The binder covers a surface of a bacterial DUF2325 domain-containing protein where a largely hydrophobic strand lies between helices bearing charged side chains. It is a minibinder of 89 residues, and most of its contacts come from its third and fourth helices.

Target sequence: MCVAVIGGVRRLGPHYLRAAERMGVELRLFNEPGAEMADKLYRADAMIIFTNMVSHNGRRLAKKAAKLHGIPVFMHHACGLCTLRECLNCLKIVSDASSGGRCS

Starting binder sequence: MSAMAKVKNIANKAIKRIKKAKSKKEKIKILESGMNKVFNLVKKDKSLSKDQKIANLFFAQYDFFMADDDVDSGAVLLTEKYANKIKAQ

Computed backbone of the complex, before any changes:
């Protein structure tokens, strides 16, 4: 599973990547969304936006890109490692429920 | 109907009302009502684990903020509020 993370703490980048790897998740880290982000999201399965670290315009661009790719987006104001792990766990649960091939 | 499908239905009904709302204050009131309904639904569903209940709250958050920018902060804060209540059980 590949997850784009928008607006994390720059110094925590390696820590984000390690925590996600332990959960079997590939992360793509973006400090701020830009025009190139839509192209780099074509293989992402989900997005997390840390809203305290992203401009209002950046949040709108990220939401637009996620809508175009049809991927779920979770937002959280805090950007610590515990918050990241919670968001990733929730995304895995939602992904498993929607991808199980069951009638629902 | 699955819990996730029920959550989607609650969110969609609230989103239709948000699209017709004439003020940010009205949109936030509708959001608060919709998120409360989602919380009560997942809280009462004994087939869901705590982690599954929390995931459904984030699923509802996604629907709301994709529909309207004025409710983003409210959706984030309400999701965290209700998730904390689930964790405290």

Every structure and every effect on binding described here comes from computation, not experiment. Each design makes one or two swaps in the best binder so far, called the incumbent, and is compared with it.

## Design 1: positions 61 and 76

Think of threonine in place of Gln61, together with isoleucine in place of Val76, as neutral for predicted binding. Gln61, on the third helix, packs against the target's Met75 and hydrogen-bonds to its backbone, whereas the shorter threonine makes no lasting contact. On the fourth helix, isoleucine keeps valine's contacts with target Met75 and His76 and also reaches His77. A loss and a gain may cancel, but the pair cannot be separated. The starting binder remains the incumbent.

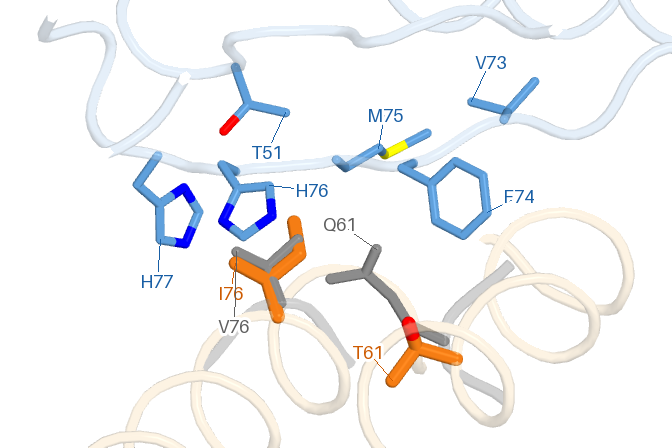
Gln61 to threonine and Val76 to isoleucine near target Met75, His76 and His77, with old side chains gray, new ones orange and target residues blue. Only one of the repeated predictions is pictured each time, with dashes for its possible hydrogen bonds; the discussion ignores those that don't recur across predictions.

## Design 2: position 77

The variant with glutamate in place of Leu77 is predicted to bind about as well as the incumbent. Leucine, on the fourth helix, only grazes the target's His77. Glutamate packs against that ring without forming a hydrogen bond, which apparently adds little. The swap is not kept.

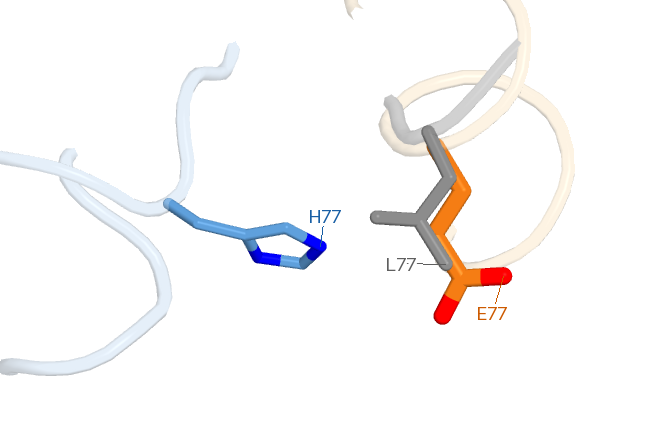
Leu77 to glutamate, beside target His77.

## Design 3: position 80

Tyrosine in place of Glu80 is expected to leave the binder holding the target less tightly. From the fourth helix, glutamate packs against and hydrogen-bonds to the target's His76 and His77. With tyrosine, the binder cannot be placed reliably, so the new contacts are unknown. A large, rigid ring may crowd the histidines. Glu80 stays.

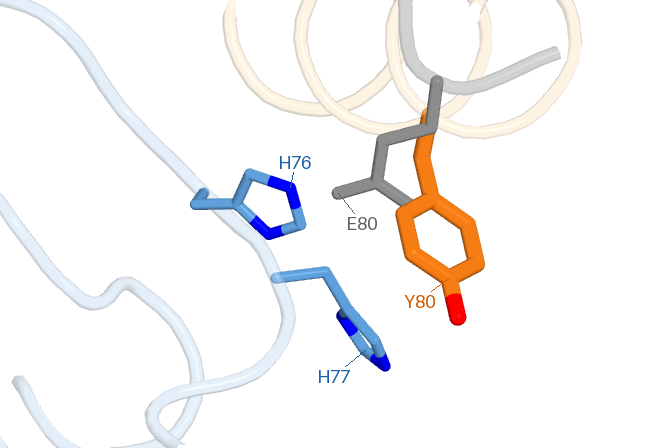
Glu80 to tyrosine, with target His76 and His77.

## Design 4: position 55

Phenylalanine in place of Ala55 yields a much looser binder in the prediction. The alanine methyl group projects from the third helix onto the target's Cys90 and Ile93, and the variant has no dependable bound arrangement. The two helices probably sit too close here to admit an aromatic ring. Alanine is retained.

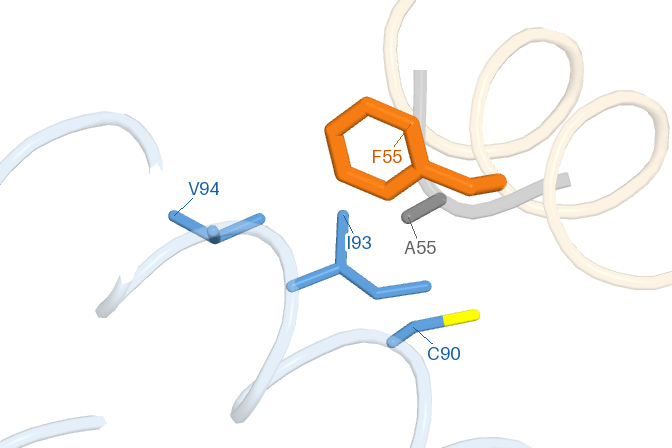
Ala55 to phenylalanine, facing target Cys90, Ile93 and Val94.

## Design 5: position 58

Think of tyrosine in place of Phe58 as an upgrade to predicted binding. Phenylalanine, on the third helix, lies against the target's Phe74, His76 and Cys90. Tyrosine keeps Phe74 and Cys90, trades His76 for packing on Glu86 and Cys87, and hydrogen-bonds to Glu86. It seems to suit a hydrophobic site with an acidic rim, since the ring can stay packed while the hydroxyl finds a partner. This design becomes the incumbent.

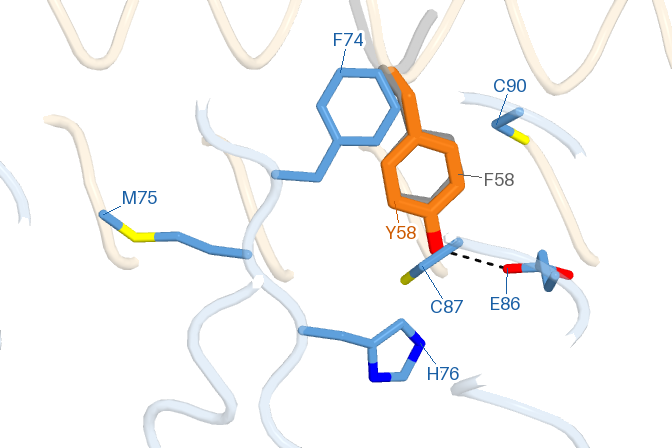
Phe58 to tyrosine, among target Phe74, His76, Glu86, Cys87 and Cys90.

## Design 6: position 83

The variant with lysine in place of Ala83 is a weaker binder than the incumbent, as modelled. Alanine, on the fourth helix, has no stable contact with the target. Lysine hydrogen-bonds to the target's His76 and forms a salt bridge with its Glu86, but the binder's Tyr58 stops packing on that glutamate. The new bonds may not repay the cost of immobilizing a flexible side chain and disturbing its neighbor. The swap is dropped.

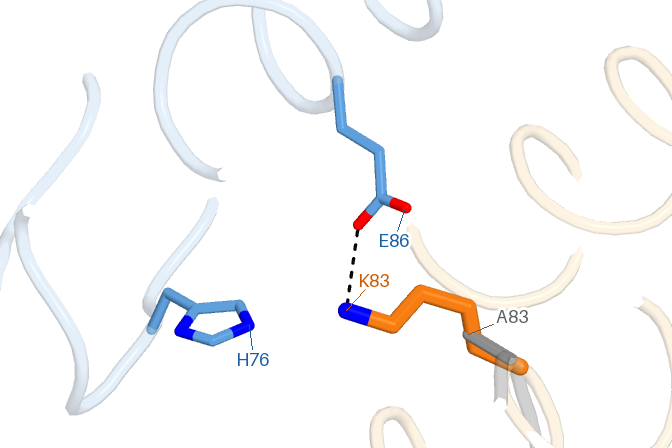
Ala83 to lysine, near target His76 and Glu86.

## Design 7: positions 52 and 61

Phenylalanine in place of Gln52, with leucine in place of Gln61, is predicted to leave the binder attached far less tightly. Both sit on the third helix, where Gln52 brushes the target's Ile93 and Gln61 bonds to the backbone of its Met75. Leucine cannot make that hydrogen bond, but no trustworthy complex emerges and neither swap can be singled out. Both glutamines stay.

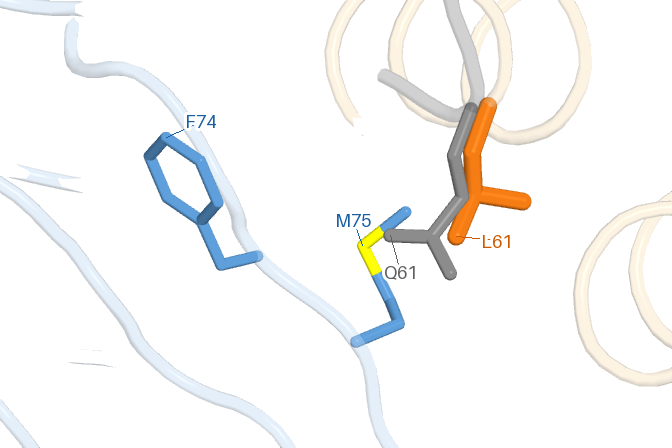
Gln61 to leucine, with target Phe74 and Met75.

## Design 8: positions 72 and 87

Glycine in place of Asp72 and glutamine in place of Lys87 together yield a far looser binder by computation. These fourth-helix residues both form salt bridges, Asp72 with the target's Arg59 and Lys63, and Lys87 with its Glu86. The variant's position on the target is uncertain. Removing either charge could be responsible, as could glycine's tendency to destabilize a helix. The incumbent stands.

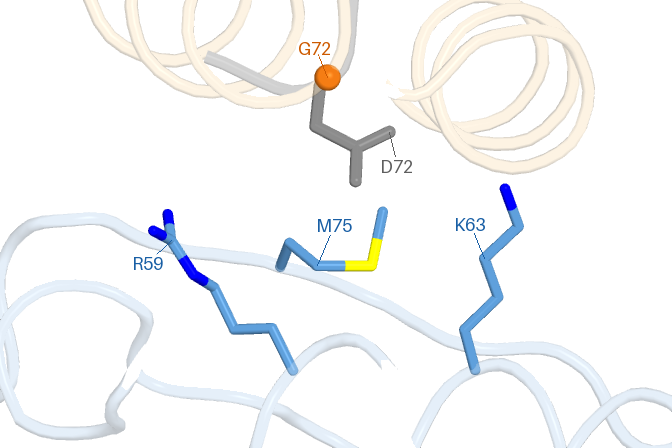
Asp72 to glycine, near target Arg59, Lys63 and Met75.

## Design 9: positions 9 and 73

Think of serine in place of Asn9, combined with aspartate in place of Ser73, as a predicted gain in binding. Position 9, on the first helix, has no persistent target contact before or after. Ser73 has none either, but aspartate reaches from the fourth helix to form a salt bridge with the target's Arg59. Matching that positive charge is a plausible explanation, although neither swap is tested alone. Both enter the new incumbent.

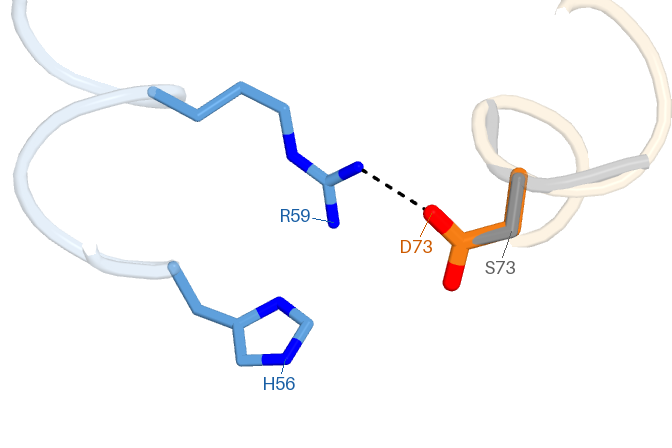
Ser73 to aspartate, with target His56 and Arg59.

## Design 10: positions 52 and 62

The variant with phenylalanine in place of both Gln52 and Tyr62 is a weaker predicted binder than the incumbent. Where glutamine only skims the target's Ile93, Phe52 packs on Ile93 and Ala97. Phe62, also on the third helix, keeps tyrosine's contacts with target Pro72, Val73 and Phe74 and adds Ile71. Among other shifts, the binder's Ala55 loses Ile93 and its Met4 loses Ala97, so the ring at 52 may be displacing existing packing. Neither swap is kept.

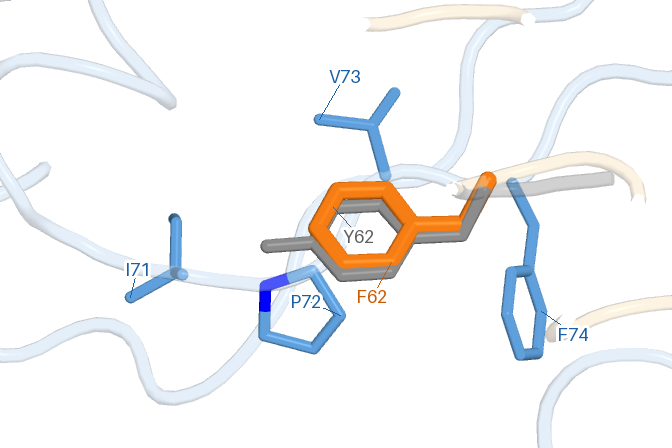
Tyr62 to phenylalanine, along target Ile71, Pro72, Val73 and Phe74.

## Design 11: position 58

Asparagine in place of Tyr58 is expected to leave the binder gripping the target much less tightly. Asparagine still touches the target's Phe74, but loses the packing on Glu86, Cys87 and Cys90 and the hydrogen bond to Glu86. Polarity alone seems insufficient without a ring to fill the site and carry the donor to its partner. Tyrosine stays.

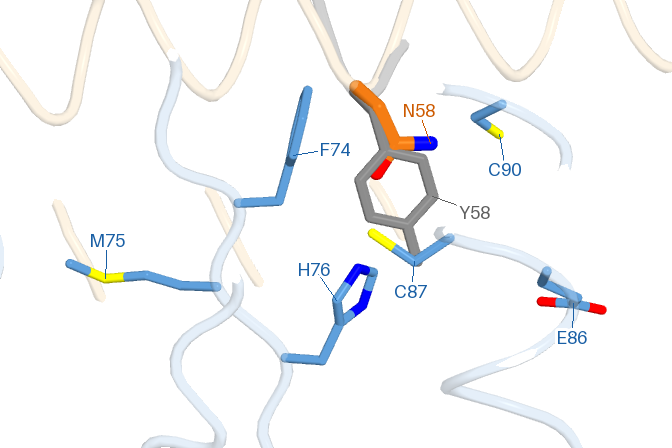
Tyr58 to asparagine, with target Phe74, Glu86, Cys87 and Cys90.

## Design 12: position 62

Phenylalanine in place of Tyr62, applied alone, yields a looser binder in the model. Both rings pack on the target's Pro72, Val73 and Phe74, so the contacts do not explain why the hydroxyl matters. The result does show that the setback in design 10 need not come from Phe52. Tyr62 is retained.

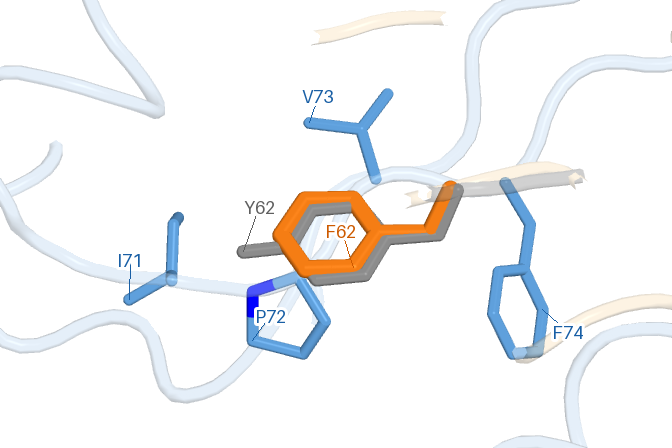
Tyr62 to phenylalanine, beside target Ile71, Pro72, Val73 and Phe74.

## Design 13: positions 61 and 69

Think of phenylalanine in place of Gln61, with glutamate in place of Asp69, as a downgrade to predicted binding. Phe61 gives up both the packing and the backbone hydrogen bond at the target's Met75. On the fourth helix, Asp69 pairs with target Arg60 and Lys63, while the longer glutamate keeps only Arg60. Either loss could account for the result, and both swaps are discarded.

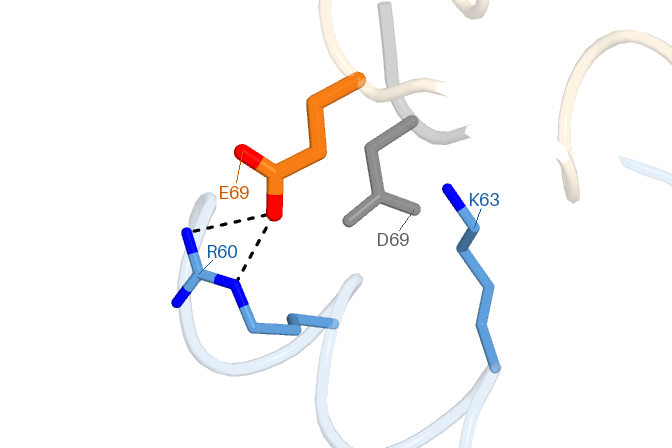
Asp69 to glutamate, near target Arg60 and Lys63.

## Design 14: position 55

The variant with arginine in place of Ala55 is predicted to be a far weaker binder than the incumbent. Alanine's fit against the target's Cys90 and Ile93 gives way to a complex that cannot be modelled with confidence. As with phenylalanine, size is the likely trouble, and arginine also brings a charge to a nonpolar spot. Alanine stays.

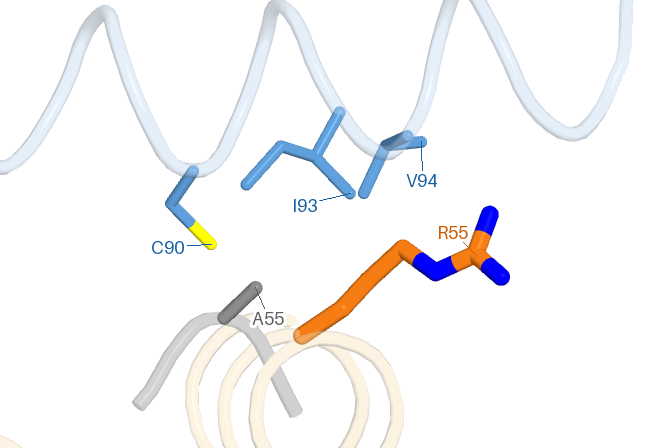
Ala55 to arginine, opposite target Cys90, Ile93 and Val94.

## Design 15: positions 4 and 58

Arginine in place of Met4, with phenylalanine in place of Tyr58, is expected to leave the binder bound far less tightly. Methionine reaches from the first helix to the target's Val94 and Ala97, a hydrophobic patch that arginine does not engage. Phe58 still packs in its site but cannot hydrogen-bond to target Glu86. Design 5 suggests that the missing hydroxyl explains part of the decline, while the share due to arginine is unknown. The incumbent is unchanged.

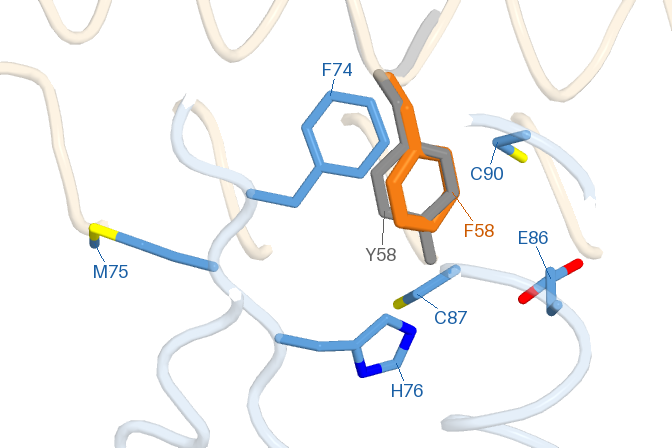
Tyr58 to phenylalanine, with target Phe74, His76, Glu86 and Cys90.

## Design 16: position 80

Alanine in place of Glu80 yields a much tighter binder in the prediction. Glutamate's hydrogen bond to the target's His77 disappears, and the methyl group packs on His76 instead. Elsewhere, the binder's Phe65 gains contact with target Ile49. Taken with the tyrosine result, this suggests that a small side chain lets the fourth helix settle against the target, which is worth more than the hydrogen bond. This design becomes the incumbent.

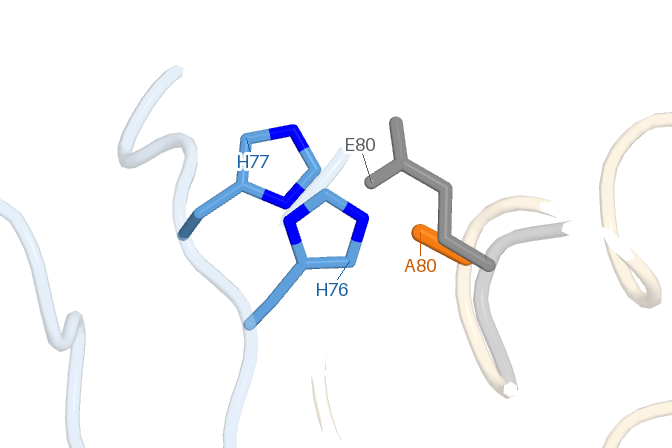
Glu80 to alanine, beside target His76 and His77.

## Design 17: position 61

Think of isoleucine in place of Gln61 as a large downgrade to predicted binding. Isoleucine hardly meets the target's Met75 and cannot bond to its backbone. The binder's Tyr58 also leaves target Glu86 and hydrogen-bonds to His76 instead. Because design 1 tolerates threonine here, albeit with a second swap and an earlier incumbent, the lost backbone bond may be only part of the cause, with the disturbance of Tyr58 adding to it. Glutamine stays.

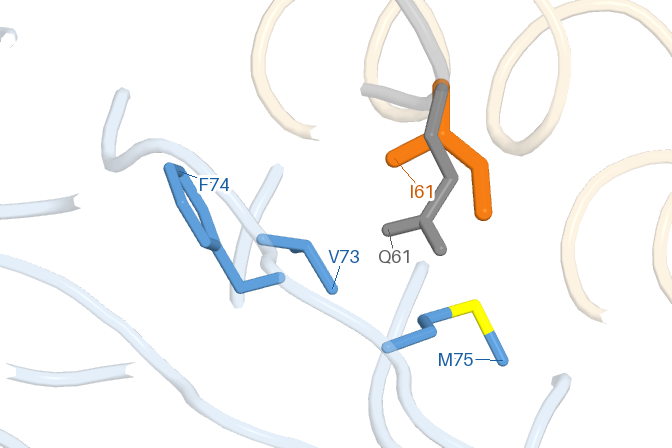
Gln61 to isoleucine, near target Val73, Phe74 and Met75.

## Design 18: positions 2 and 61

The variant with aspartate in place of Ser2 and methionine in place of Gln61 is a much weaker binder than the incumbent, as computed. Position 2, in the loop at the start of the chain, makes no regular target contact in either form. Methionine packs on the target's Phe74 and Met75 but lacks the backbone hydrogen bond, and the binder's Phe65 and Met4 lose target Ile49 and Ala97, respectively. Position 61 is the likelier cause, though it is not isolated. Neither swap is kept.

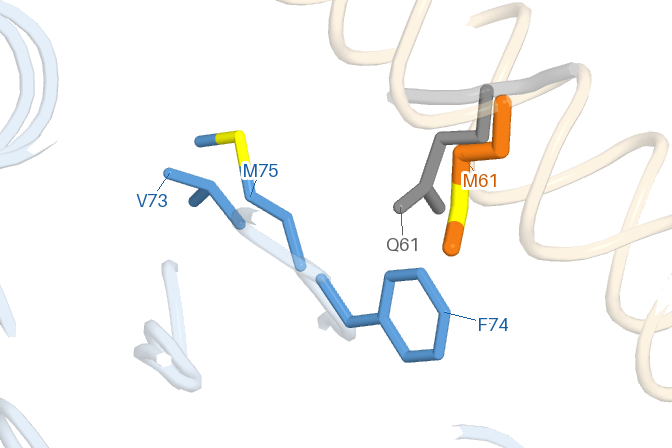
Gln61 to methionine, with target Val73, Phe74 and Met75.

## Design 19: positions 55 and 87

Proline in place of Ala55, with alanine in place of Lys87, is predicted to leave the binder holding on far less tightly. No credible bound structure results. Proline may kink the third helix where it meets the target's Cys90 and Ile93, while alanine at 87 removes the salt bridge to target Glu86. The two effects cannot be told apart, and the incumbent stands.

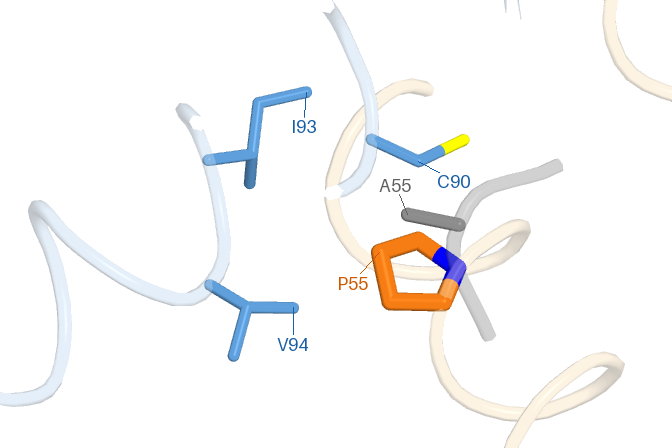
Ala55 to proline, facing target Cys90, Ile93 and Val94.

## What the target favors

The best binder overall is design 16, which carries Ser9, Tyr58, Asp73 and Ala80. It is predicted to bind far better than the starting binder, through a confidently modelled interface.

Final binder sequence: MSAMAKVKSIANKAIKRIKKAKSKKEKIKILESGMNKVFNLVKKDKSLSKDQKIANLYFAQYDFFMADDDVDDGAVLLTAKYANKIKAQ

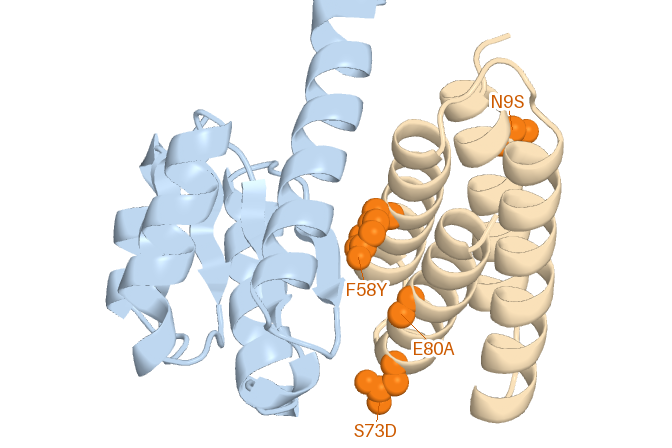
The whole final complex, with the target pale blue, the binder pale orange and the side chains that differ from the start shown as orange spheres.

The predictions favor an aromatic third helix with well-placed polar groups. Tyrosine at binder position 58 packs among the target's Phe74, Cys87 and Cys90 while bonding to Glu86, and tyrosine is also preferred to phenylalanine at 62. Glutamine at 61 bonds to the backbone of target Met75, and no hydrophobic replacement improves on it. The binder's Phe59, Phe65 and Met66 complete this surface but are never varied.

Small side chains are favored at binder position 55, against target Cys90 and Ile93, and at 80, against target His76, and alanine suits both. Toward the edges, the best design sets Asp69, Asp72 and Asp73 against the target's Arg59 and Lys63, Lys87 against its Glu86, and Met4 against its Ala97, although the evidence for these comes only from paired swaps.

The predictions argue against bulk at 55 or 80, against removing the ring or hydroxyl at 58, and against lysine at 83. An added hydrogen bond or salt bridge appears to help only when the surrounding packing can accommodate it.